# Minibinder design against a Streptomyces ANTAR domain protein

The target is an ANTAR domain-containing protein from an unclassified Streptomyces; the sequence used may be a single domain of it.

Target sequence: MPSEGAGQRGAGRRRAQVSVGTDDGSRQAAASRAAVERAANVIVGVGRCTAAEARDILRRISLATDIKPFHVAQLVVEWGRTGSLCADVRHELERQLLRHTGAHEAI

The site comprises helical residues Arg38, Thr65, Phe70, His71, Gln74, Leu75, Glu78, Arg81 and Asp88, with loop residues Asp66, Ile67, Lys68 and Cys86. The binder has 76 residues and meets it with two helices.

Starting binder: SKEEIIKALEKEIKELKKESDKLLEKMGELQAQIEEAAGDGKKVKKLEKEKKKVVDKASANRPKLVKVREELKAAQ

Modelled complex:
């Protein structure tokens, strides 16, 4: 009877229990950053401001409307796609654009 | 009483915010599903219709919330 002189058993059977829960947190953060970046690009295009100013505008809209920053970003991206934005959010966006770009309107 | 009116308005604001947050969270979930389904045009079209319904509901809640906040400010 030949024997397995170097057989290793049982060493790897527990690796299938690794949870992927931590990947969900990283995906949510990445999705949030991607949405904010897309929204900032929309605002840069409309408002002739920097990306940093656009992100500040998004934050200020979030504070004024009590909508989470991620959701404000998604609403702004959707507005860029469809032209639709509810009146109070649109009013606040316009107000913030005037605040940030007032010096740029010297033309 | 004035205090009872203020508490009722605060409760209504809290309820409207809770509904708005649920709708906006659902919008984000649908957008993520649309992005994952890129390349399946039928699935994307179905998800876009669902997202539009959710966005429309969230948009309809905004004037209600604004009005109740104005009423609360006037009562204080």
């Amino acid at each position: 009877m030949p024997s397995e002189g170097a057989g290793q058993r049982g060493a790897g059977r527990r690796r299938a229990q690794v949870s992927v829960g931590t990947d969900d947190g990283s995906r949510q953060a990445a999705a949030s950053r991607a949405a904010v970046e897309r929204a900032a690009n929309v605002i840069v295009g409309v408002g002739r401001c920097t990306a940093a100013e656009a992100r500040d505008i998004l934050r200020r809209i979030s504070l004024a409307t009590d909508i989470k920053p991620f959701h404000v970003a998604q609403l702004v991206v959707e507005w860029g796609r469809t032209g639709s934005l509810c009146a109070d959010v649109r009013h606040e966006l316009e107000r913030q654009l005037l605040r940030h770009t007032g010096a740029h309107e010297a033309i | 009483s004035k205090e009872e009116i203020i508490k009722a308005l605060e409760k209504e604001i809290k309820e409207l915010k809770k509904e708005s947050d649920k709708l906006l969270e659902k919008m984000g979930e649908l957008q993520a599903q649309i992005e994952e389904a890129a390349g399946d045009g039928k699935k994307v079209k179905k998800l876009e219709k669902e997202k539009k319904k959710v966005v429309d509901k969230a948009s309809a809640n905004r004037p209600k919330l604004v009005k109740v906040r104005e009423e609360l400010k006037a009562a204080q």

All structures and outcomes here come from computation, and none has been measured. Each mutant is made from, and compared with, the parent sequence, meaning the best design so far. Changes are always to the binder.

Mutant 1. Annotation for Asp21→Gln with Arg62→Tyr: predicted to be strongly affinity-reducing. In the parent, helix 2's Arg62 hydrogen-bonds to the target's Thr65 backbone, lies against Ile67, Cys86 and Asp88, and forms a salt bridge with Asp88. Helix 1's Asp21 only grazes the target's His71. The mutant cannot be placed reliably. Losing arginine's charge and reach is the likelier cause, though the changes are not separated.

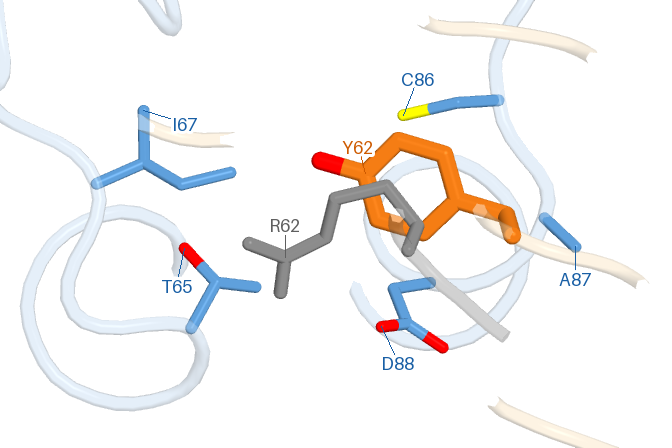
Arg62→Tyr beside target Thr65, Ile67, Cys86 and Asp88, with the old side chain gray, the new one orange and target residues blue. Throughout, dashed lines are the polar contacts of just the one model drawn; some don't hold up in repeat predictions, and the text doesn't count them.

Mutant 2. With Glu35→Lys and Val66→Leu, the predicted interaction is essentially undisturbed. On helix 1, a salt bridge to the target's Arg38 gives way to two neighbouring positive charges. On helix 2, leucine rests against the target's Asp88 as valine did. The pose shifts, and the Arg38 bridge appears dispensable. The parent is kept.

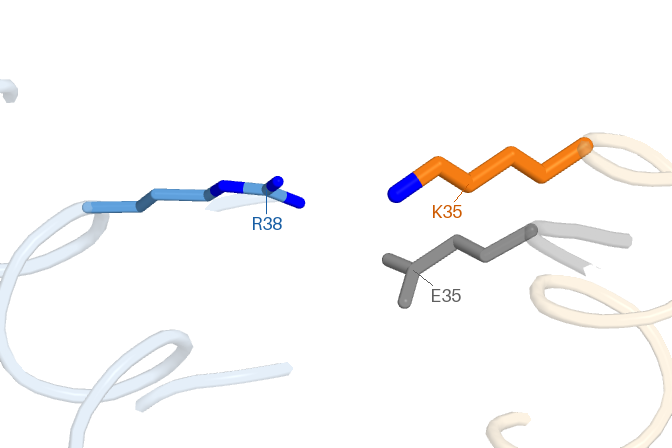
Glu35→Lys near target Arg38.

Mutant 3. The Glu48→Tyr, Arg69→His variant is predicted to be highly detrimental. Both positions are on helix 2, where Glu48 has no lasting target contact and Arg69 pairs with the target's Asp66. No dependable binding pose emerges. Histidine, shorter and mostly uncharged, would be a poor partner for that aspartate, but the tyrosine may share responsibility.

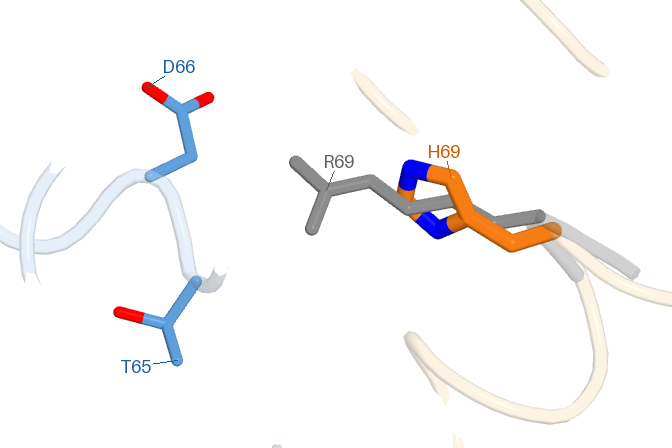
Arg69→His, overlaid on the parent's pose, with target Thr65 and Asp66.

Mutant 4. Annotation for Gln31→Ser: affinity-neutral in the model. This helix 1 glutamine only brushes the target's Arg81, and the shorter serine makes no persistent contact. The pose moves, but little seems to depend on the glutamine, and the parent stays.

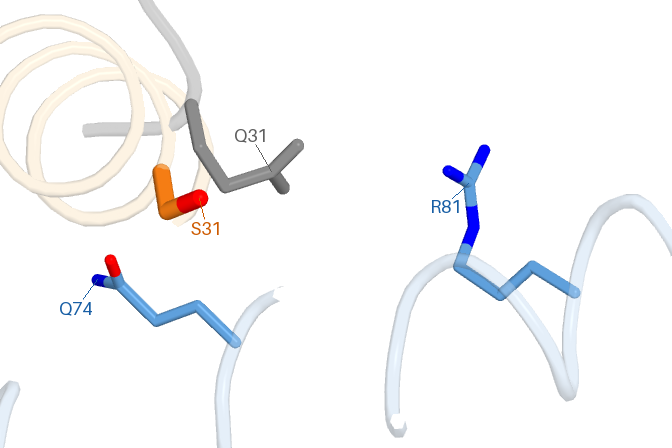
Gln31→Ser with target Gln74 and Arg81.

Mutant 5. Due to Lys14→Arg and Val55→Leu, the predicted interaction is reinforced. Helix 1's position 14 stays clear of the target with either residue. On helix 2, leucine reaches the target's Glu78, which valine did not, and the pose shifts. Covering the nonpolar stem of that glutamate could help, although neither change is tested alone. This mutant becomes the parent sequence.

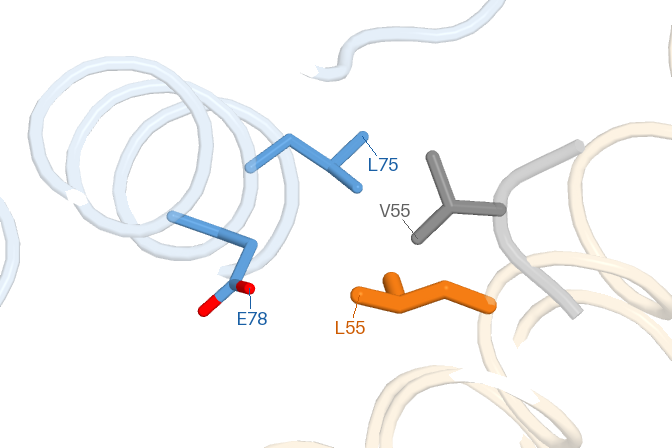
Val55→Leu with target Leu75 and Glu78.

Mutant 6. The computed verdict on Gln31→Trp with Arg62→Gln is highly detrimental. Tryptophan trades faint contact with the target's Glu78 and Arg81 for packing against Gln74 and Val77. Gln62 still lies along the target's Ile67, Cys86 and Asp88, but lacks both the Asp88 salt bridge and the Thr65 backbone hydrogen bond. Those polar losses plausibly explain the drop, though the bulky tryptophan could contribute.

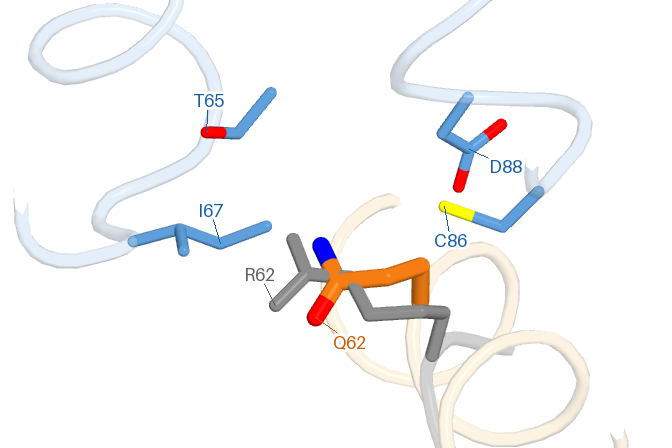
Arg62→Gln with target Thr65, Ile67, Cys86 and Asp88.

Mutant 7. Annotation for Met27→Gly: predicted to be affinity-neutral. In this parent, the helix 1 methionine leans on the target's Gln74. Glycine gives up that contact and generally favors a helix less, yet no clear cost appears. The parent retains Met27.

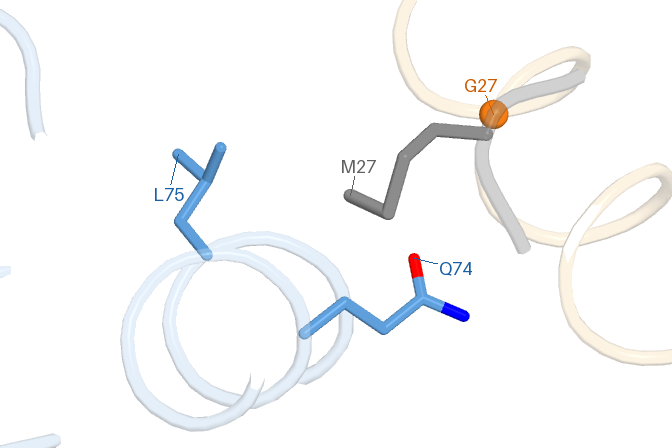
Met27→Gly with target Gln74 and Leu75.

Mutant 8. Due to Glu35→Tyr and Lys51→Arg, the modelled interaction is severely undermined. Tyr35 loses the bridge to the target's Arg38. On helix 2, Arg51 pairs with the target's Glu78 and sits near the like-charged Arg81, just as lysine did. The binder's Glu48 also ceases to crowd Glu78. These contacts do not explain so large a drop, particularly as mutant 2 tolerates losing the Arg38 bridge.

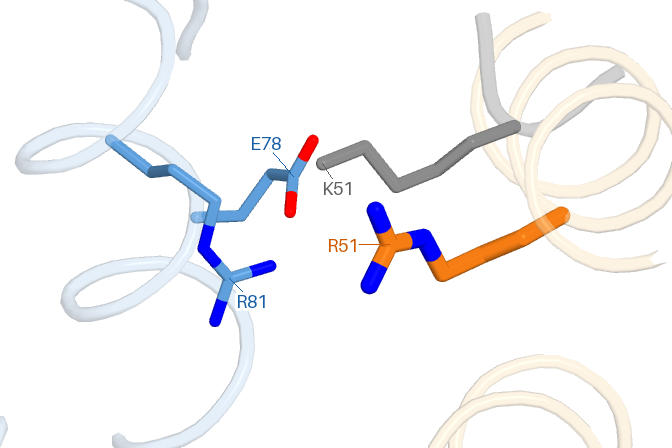
Lys51→Arg with target Glu78 and Arg81.

Mutant 9. The Leu55→Gln variant is predicted to be inconsequential. Glutamine only skims the target's Glu78 and Ser84. Elsewhere, the binder's Gln31 settles against Arg81, Met27 leaves Gln74, and Glu48 loses both a bridge to Arg81 and its unfavorable closeness to Glu78. These shifts may offset one another, and they cast doubt on leucine packing as the source of mutant 5's gain. Leu55 stays.

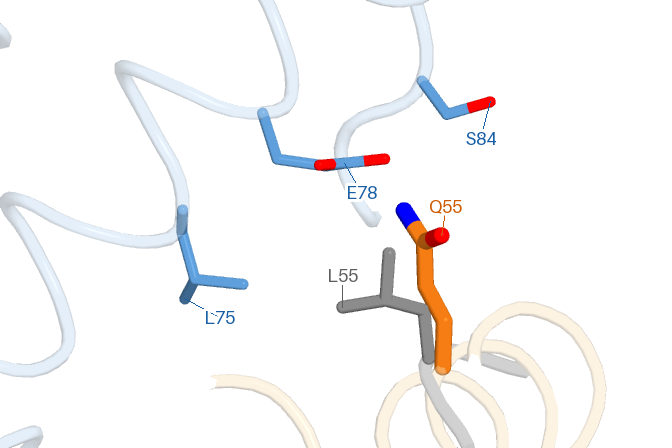
Leu55→Gln with target Leu75, Glu78 and Ser84.

Mutant 10. Annotation for Asp21→Arg with Leu55→Phe: expected to be affinity-reducing. Asp21 lightly touches the target's Lys68 and His71, whereas arginine puts a positive charge beside Lys68. Phenylalanine contacts the target's Leu75, Ser84 and Leu85 in place of Glu78, and the binder's Met27 loses Gln74. Either charge repulsion or the larger ring could be responsible.

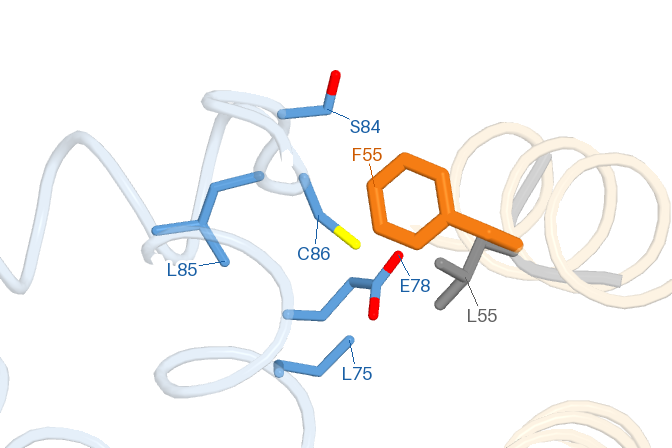
Leu55→Phe with target Leu75, Glu78, Ser84, Leu85 and Cys86.

Mutant 11. With Lys17→Arg and Ser59→Ala, the computed interaction is undisturbed. On helix 1, arginine preserves the salt bridge to the target's Asp66 and adds some packing against it. Helix 2's position 59 just reaches the target's Cys86 with either small residue. Both changes conserve the local chemistry, and neither is carried forward.

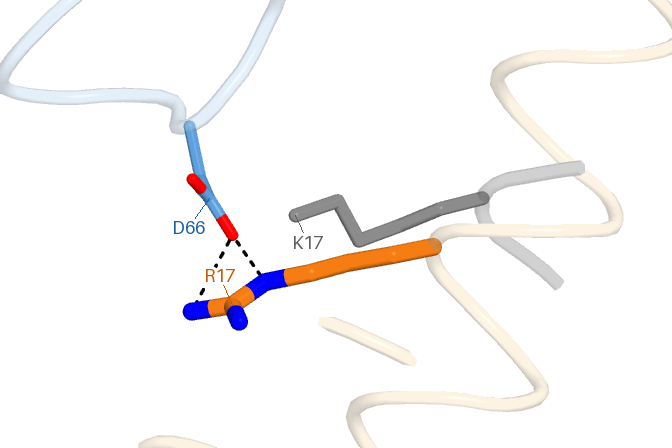
Lys17→Arg with target Asp66.

Mutant 12. The predicted verdict on Val68→Ala with Lys73→Arg is beneficial. Neither helix 2 position holds a target contact, before or after. A hydrogen bond does appear between the binder's Leu24 backbone and the target's His71. Alanine favors helices more than valine does, so an indirect effect is possible, but the contacts establish no cause. Both changes enter the parent sequence.

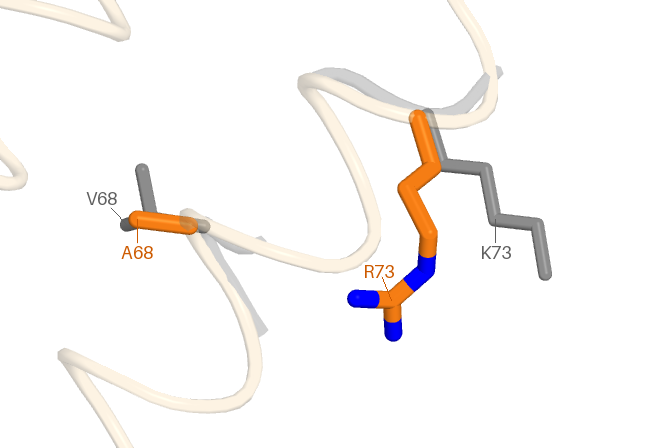
Val68→Ala and Lys73→Arg, with the old binder overlaid on the new pose and no target residue near enough to draw.

Mutant 13. Annotation for Gly28→Ser: predicted to be affinity-enhancing. The helix 1 glycine scarcely reaches the target's Gln74, while serine hydrogen-bonds to it. The bond from the binder's Leu24 backbone to His71 disappears. A small hydroxyl side chain appears to suit this spot, offering the glutamine's amide a partner with little added bulk. This single change is carried into the parent sequence.

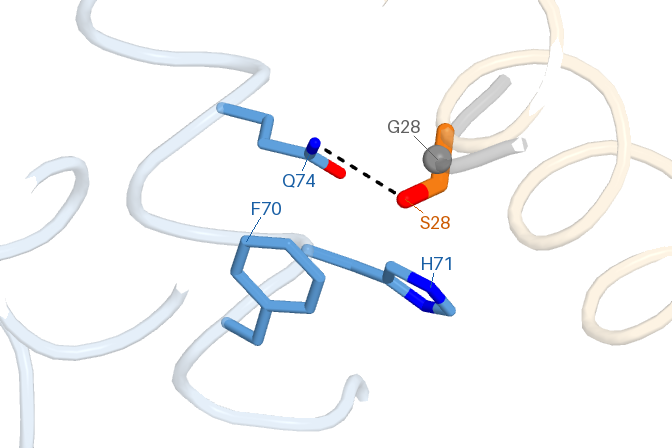
Gly28→Ser with target Phe70, His71 and Gln74.

Mutant 14. Due to Leu24→Asn and Met27→Gly, the predicted interaction is severely undermined. In the parent, Leu24 covers the target's Ile67, His71 and Leu75, and Met27 covers His71, Gln74 and Leu75. The mutant has no trustworthy pose. A polar asparagine and a glycine would leave this largely nonpolar patch poorly covered. Mutant 7 points toward Leu24 as the greater loss, although Met27 touches less of the target in that earlier parent.

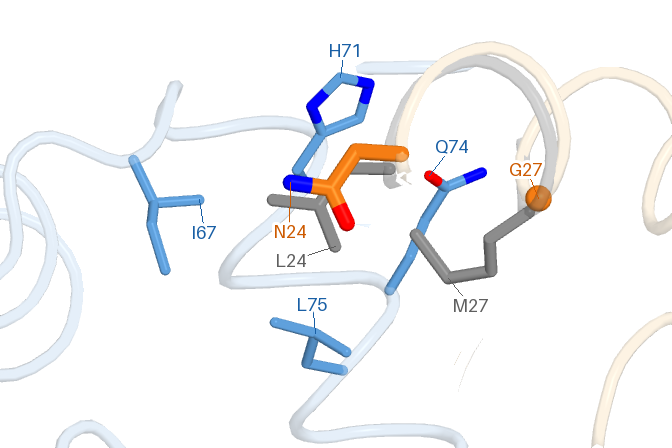
Leu24→Asn and Met27→Gly, overlaid on the parent's pose, with target Ile67, His71, Gln74 and Leu75.

Mutant 15. The Arg62→Lys variant is predicted to be highly detrimental. Lysine keeps the salt bridge to the target's Asp88 and still lies against Cys86 and Asp88, but loses the Thr65 backbone hydrogen bond and the Ile67 contact. The binder's Val66 also parts from Asp88. Positive charge alone seems insufficient: arginine's broad guanidinium group can serve several partners at once. This reading also fits the tyrosine and glutamine mutants.

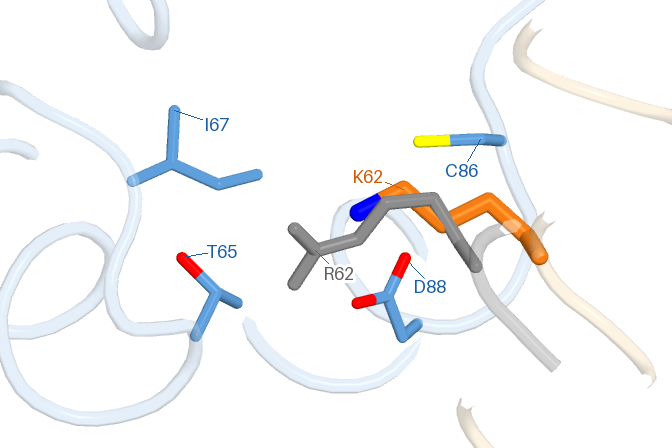
Arg62→Lys with target Thr65, Ile67, Cys86 and Asp88.

Mutant 16. Annotation for Glu25→Leu: affinity-reducing in the model. Helix 1's Glu25 forms a salt bridge with the target's Lys68 and rests against His71, while leucine keeps only marginal contact with His71. The binder's Ser28 gains contact with Phe70, but Arg69 loses its bridge to Asp66. A nonpolar side chain probably suits these polar target neighbours poorly.

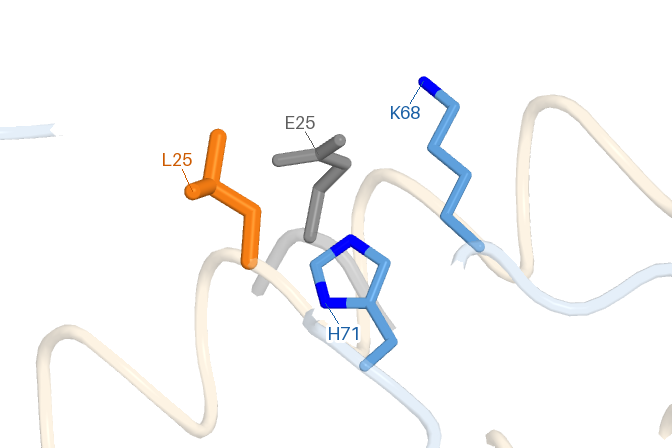
Glu25→Leu with target Lys68 and His71.

Mutant 17. With Lys2→Arg and Glu15→Lys, the predicted interaction is undisturbed. Neither helix 1 position engages the target in either design, which may be why even a charge reversal passes without clear effect. The parent stands.

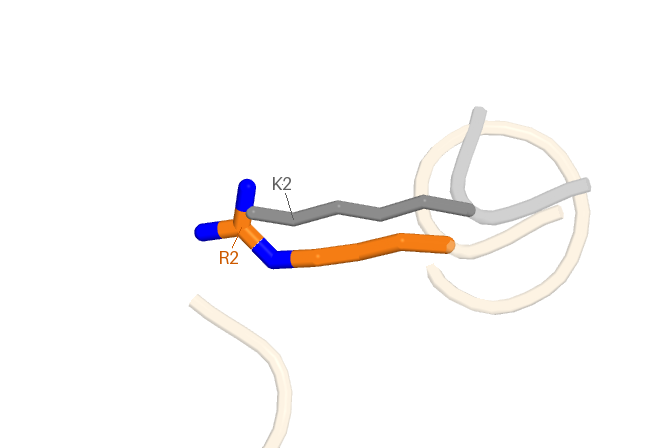
Lys2→Arg, with no target residue close enough to show.

Mutant 18. The computed verdict on Lys17→Ala with Leu24→Met is inconsequential. Alanine gives up the salt bridge and packing with the target's Asp66, suggesting that Lys17 is dispensable. Methionine covers the target's Ile67, His71 and Leu75 as leucine does, consistent with a need for nonpolar bulk at position 24. Neither change is adopted.

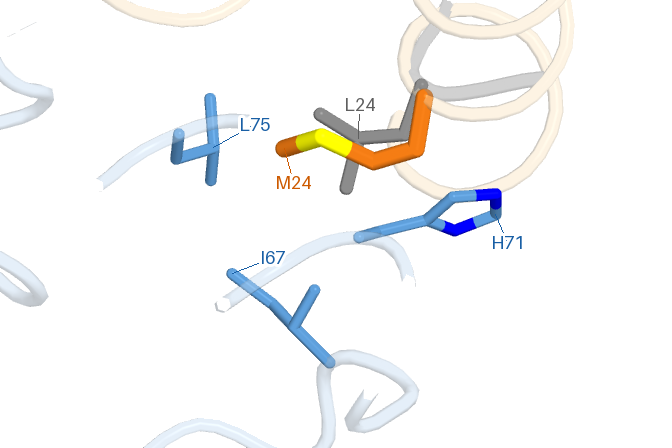
Leu24→Met with target Ile67, His71 and Leu75.

Mutant 19. Annotation for Glu25→Asp with Lys42→Glu: predicted to be affinity-neutral. The shorter aspartate loses the bridge to the target's Lys68 but hydrogen-bonds to His71. Helix 2's position 42 stays away from the target. Alongside mutant 16, this suggests that position 25 needs a polar partnership more than that particular salt bridge. The parent is kept.

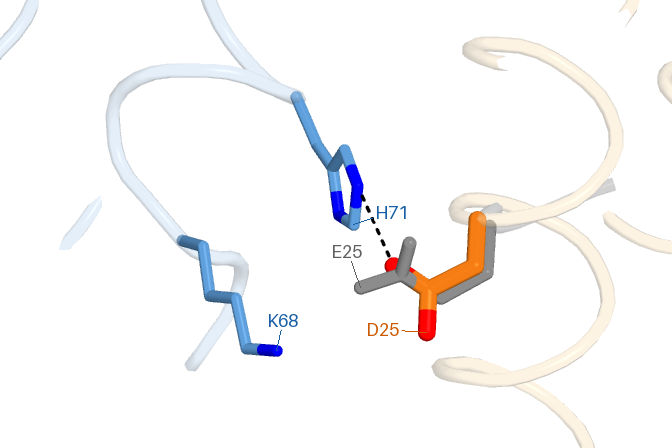
Glu25→Asp with target Lys68 and His71.

The best design is mutant 13, which carries Lys14→Arg, Gly28→Ser, Val55→Leu, Val68→Ala and Lys73→Arg. It is predicted to be far better than the starting binder, with a confidently modelled interface.

Final binder: SKEEIIKALEKEIRELKKESDKLLEKMSELQAQIEEAAGDGKKVKKLEKEKKKVLDKASANRPKLVKAREELRAAQ

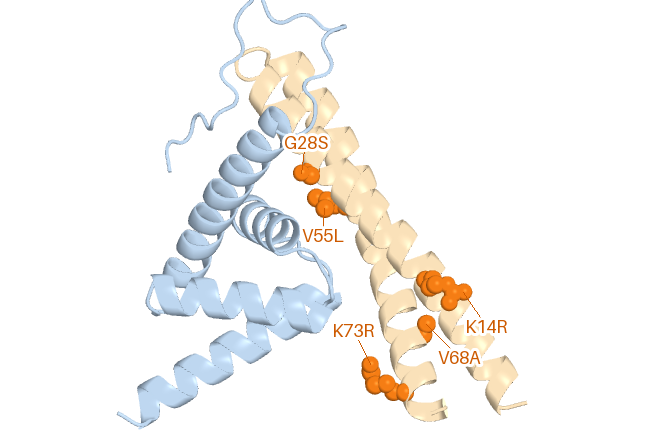
The final complex, with the target pale blue, the binder pale orange and side chains that differ from the start as orange spheres.

Against this target, the predictions most clearly favor arginine at binder position 62, spanning the target's Thr65 backbone, Ile67, Cys86 and Asp88. On helix 1, they favor leucine or methionine at 24 over the target's Ile67, His71 and Leu75, an acidic residue at 25 for Lys68 or His71, and serine at 28 for Gln74.

Support is weaker for the binder's Arg69 opposite Asp66 and Lys51 opposite Glu78, since each is replaced only alongside another change. Leucine and glutamine fare similarly at binder position 55. Met27's side chain and the salt bridges from Lys17 and Glu35 appear dispensable in the backgrounds tested.

The predictions disfavor replacing Arg62, even with lysine, placing leucine at 25, and removing the nonpolar side chains at 24 and 27 together. A positive charge at 21, beside the target's Lys68, and aromatic residues at 31, 35, 48 or 55 also warrant caution, though each appears only in a paired change.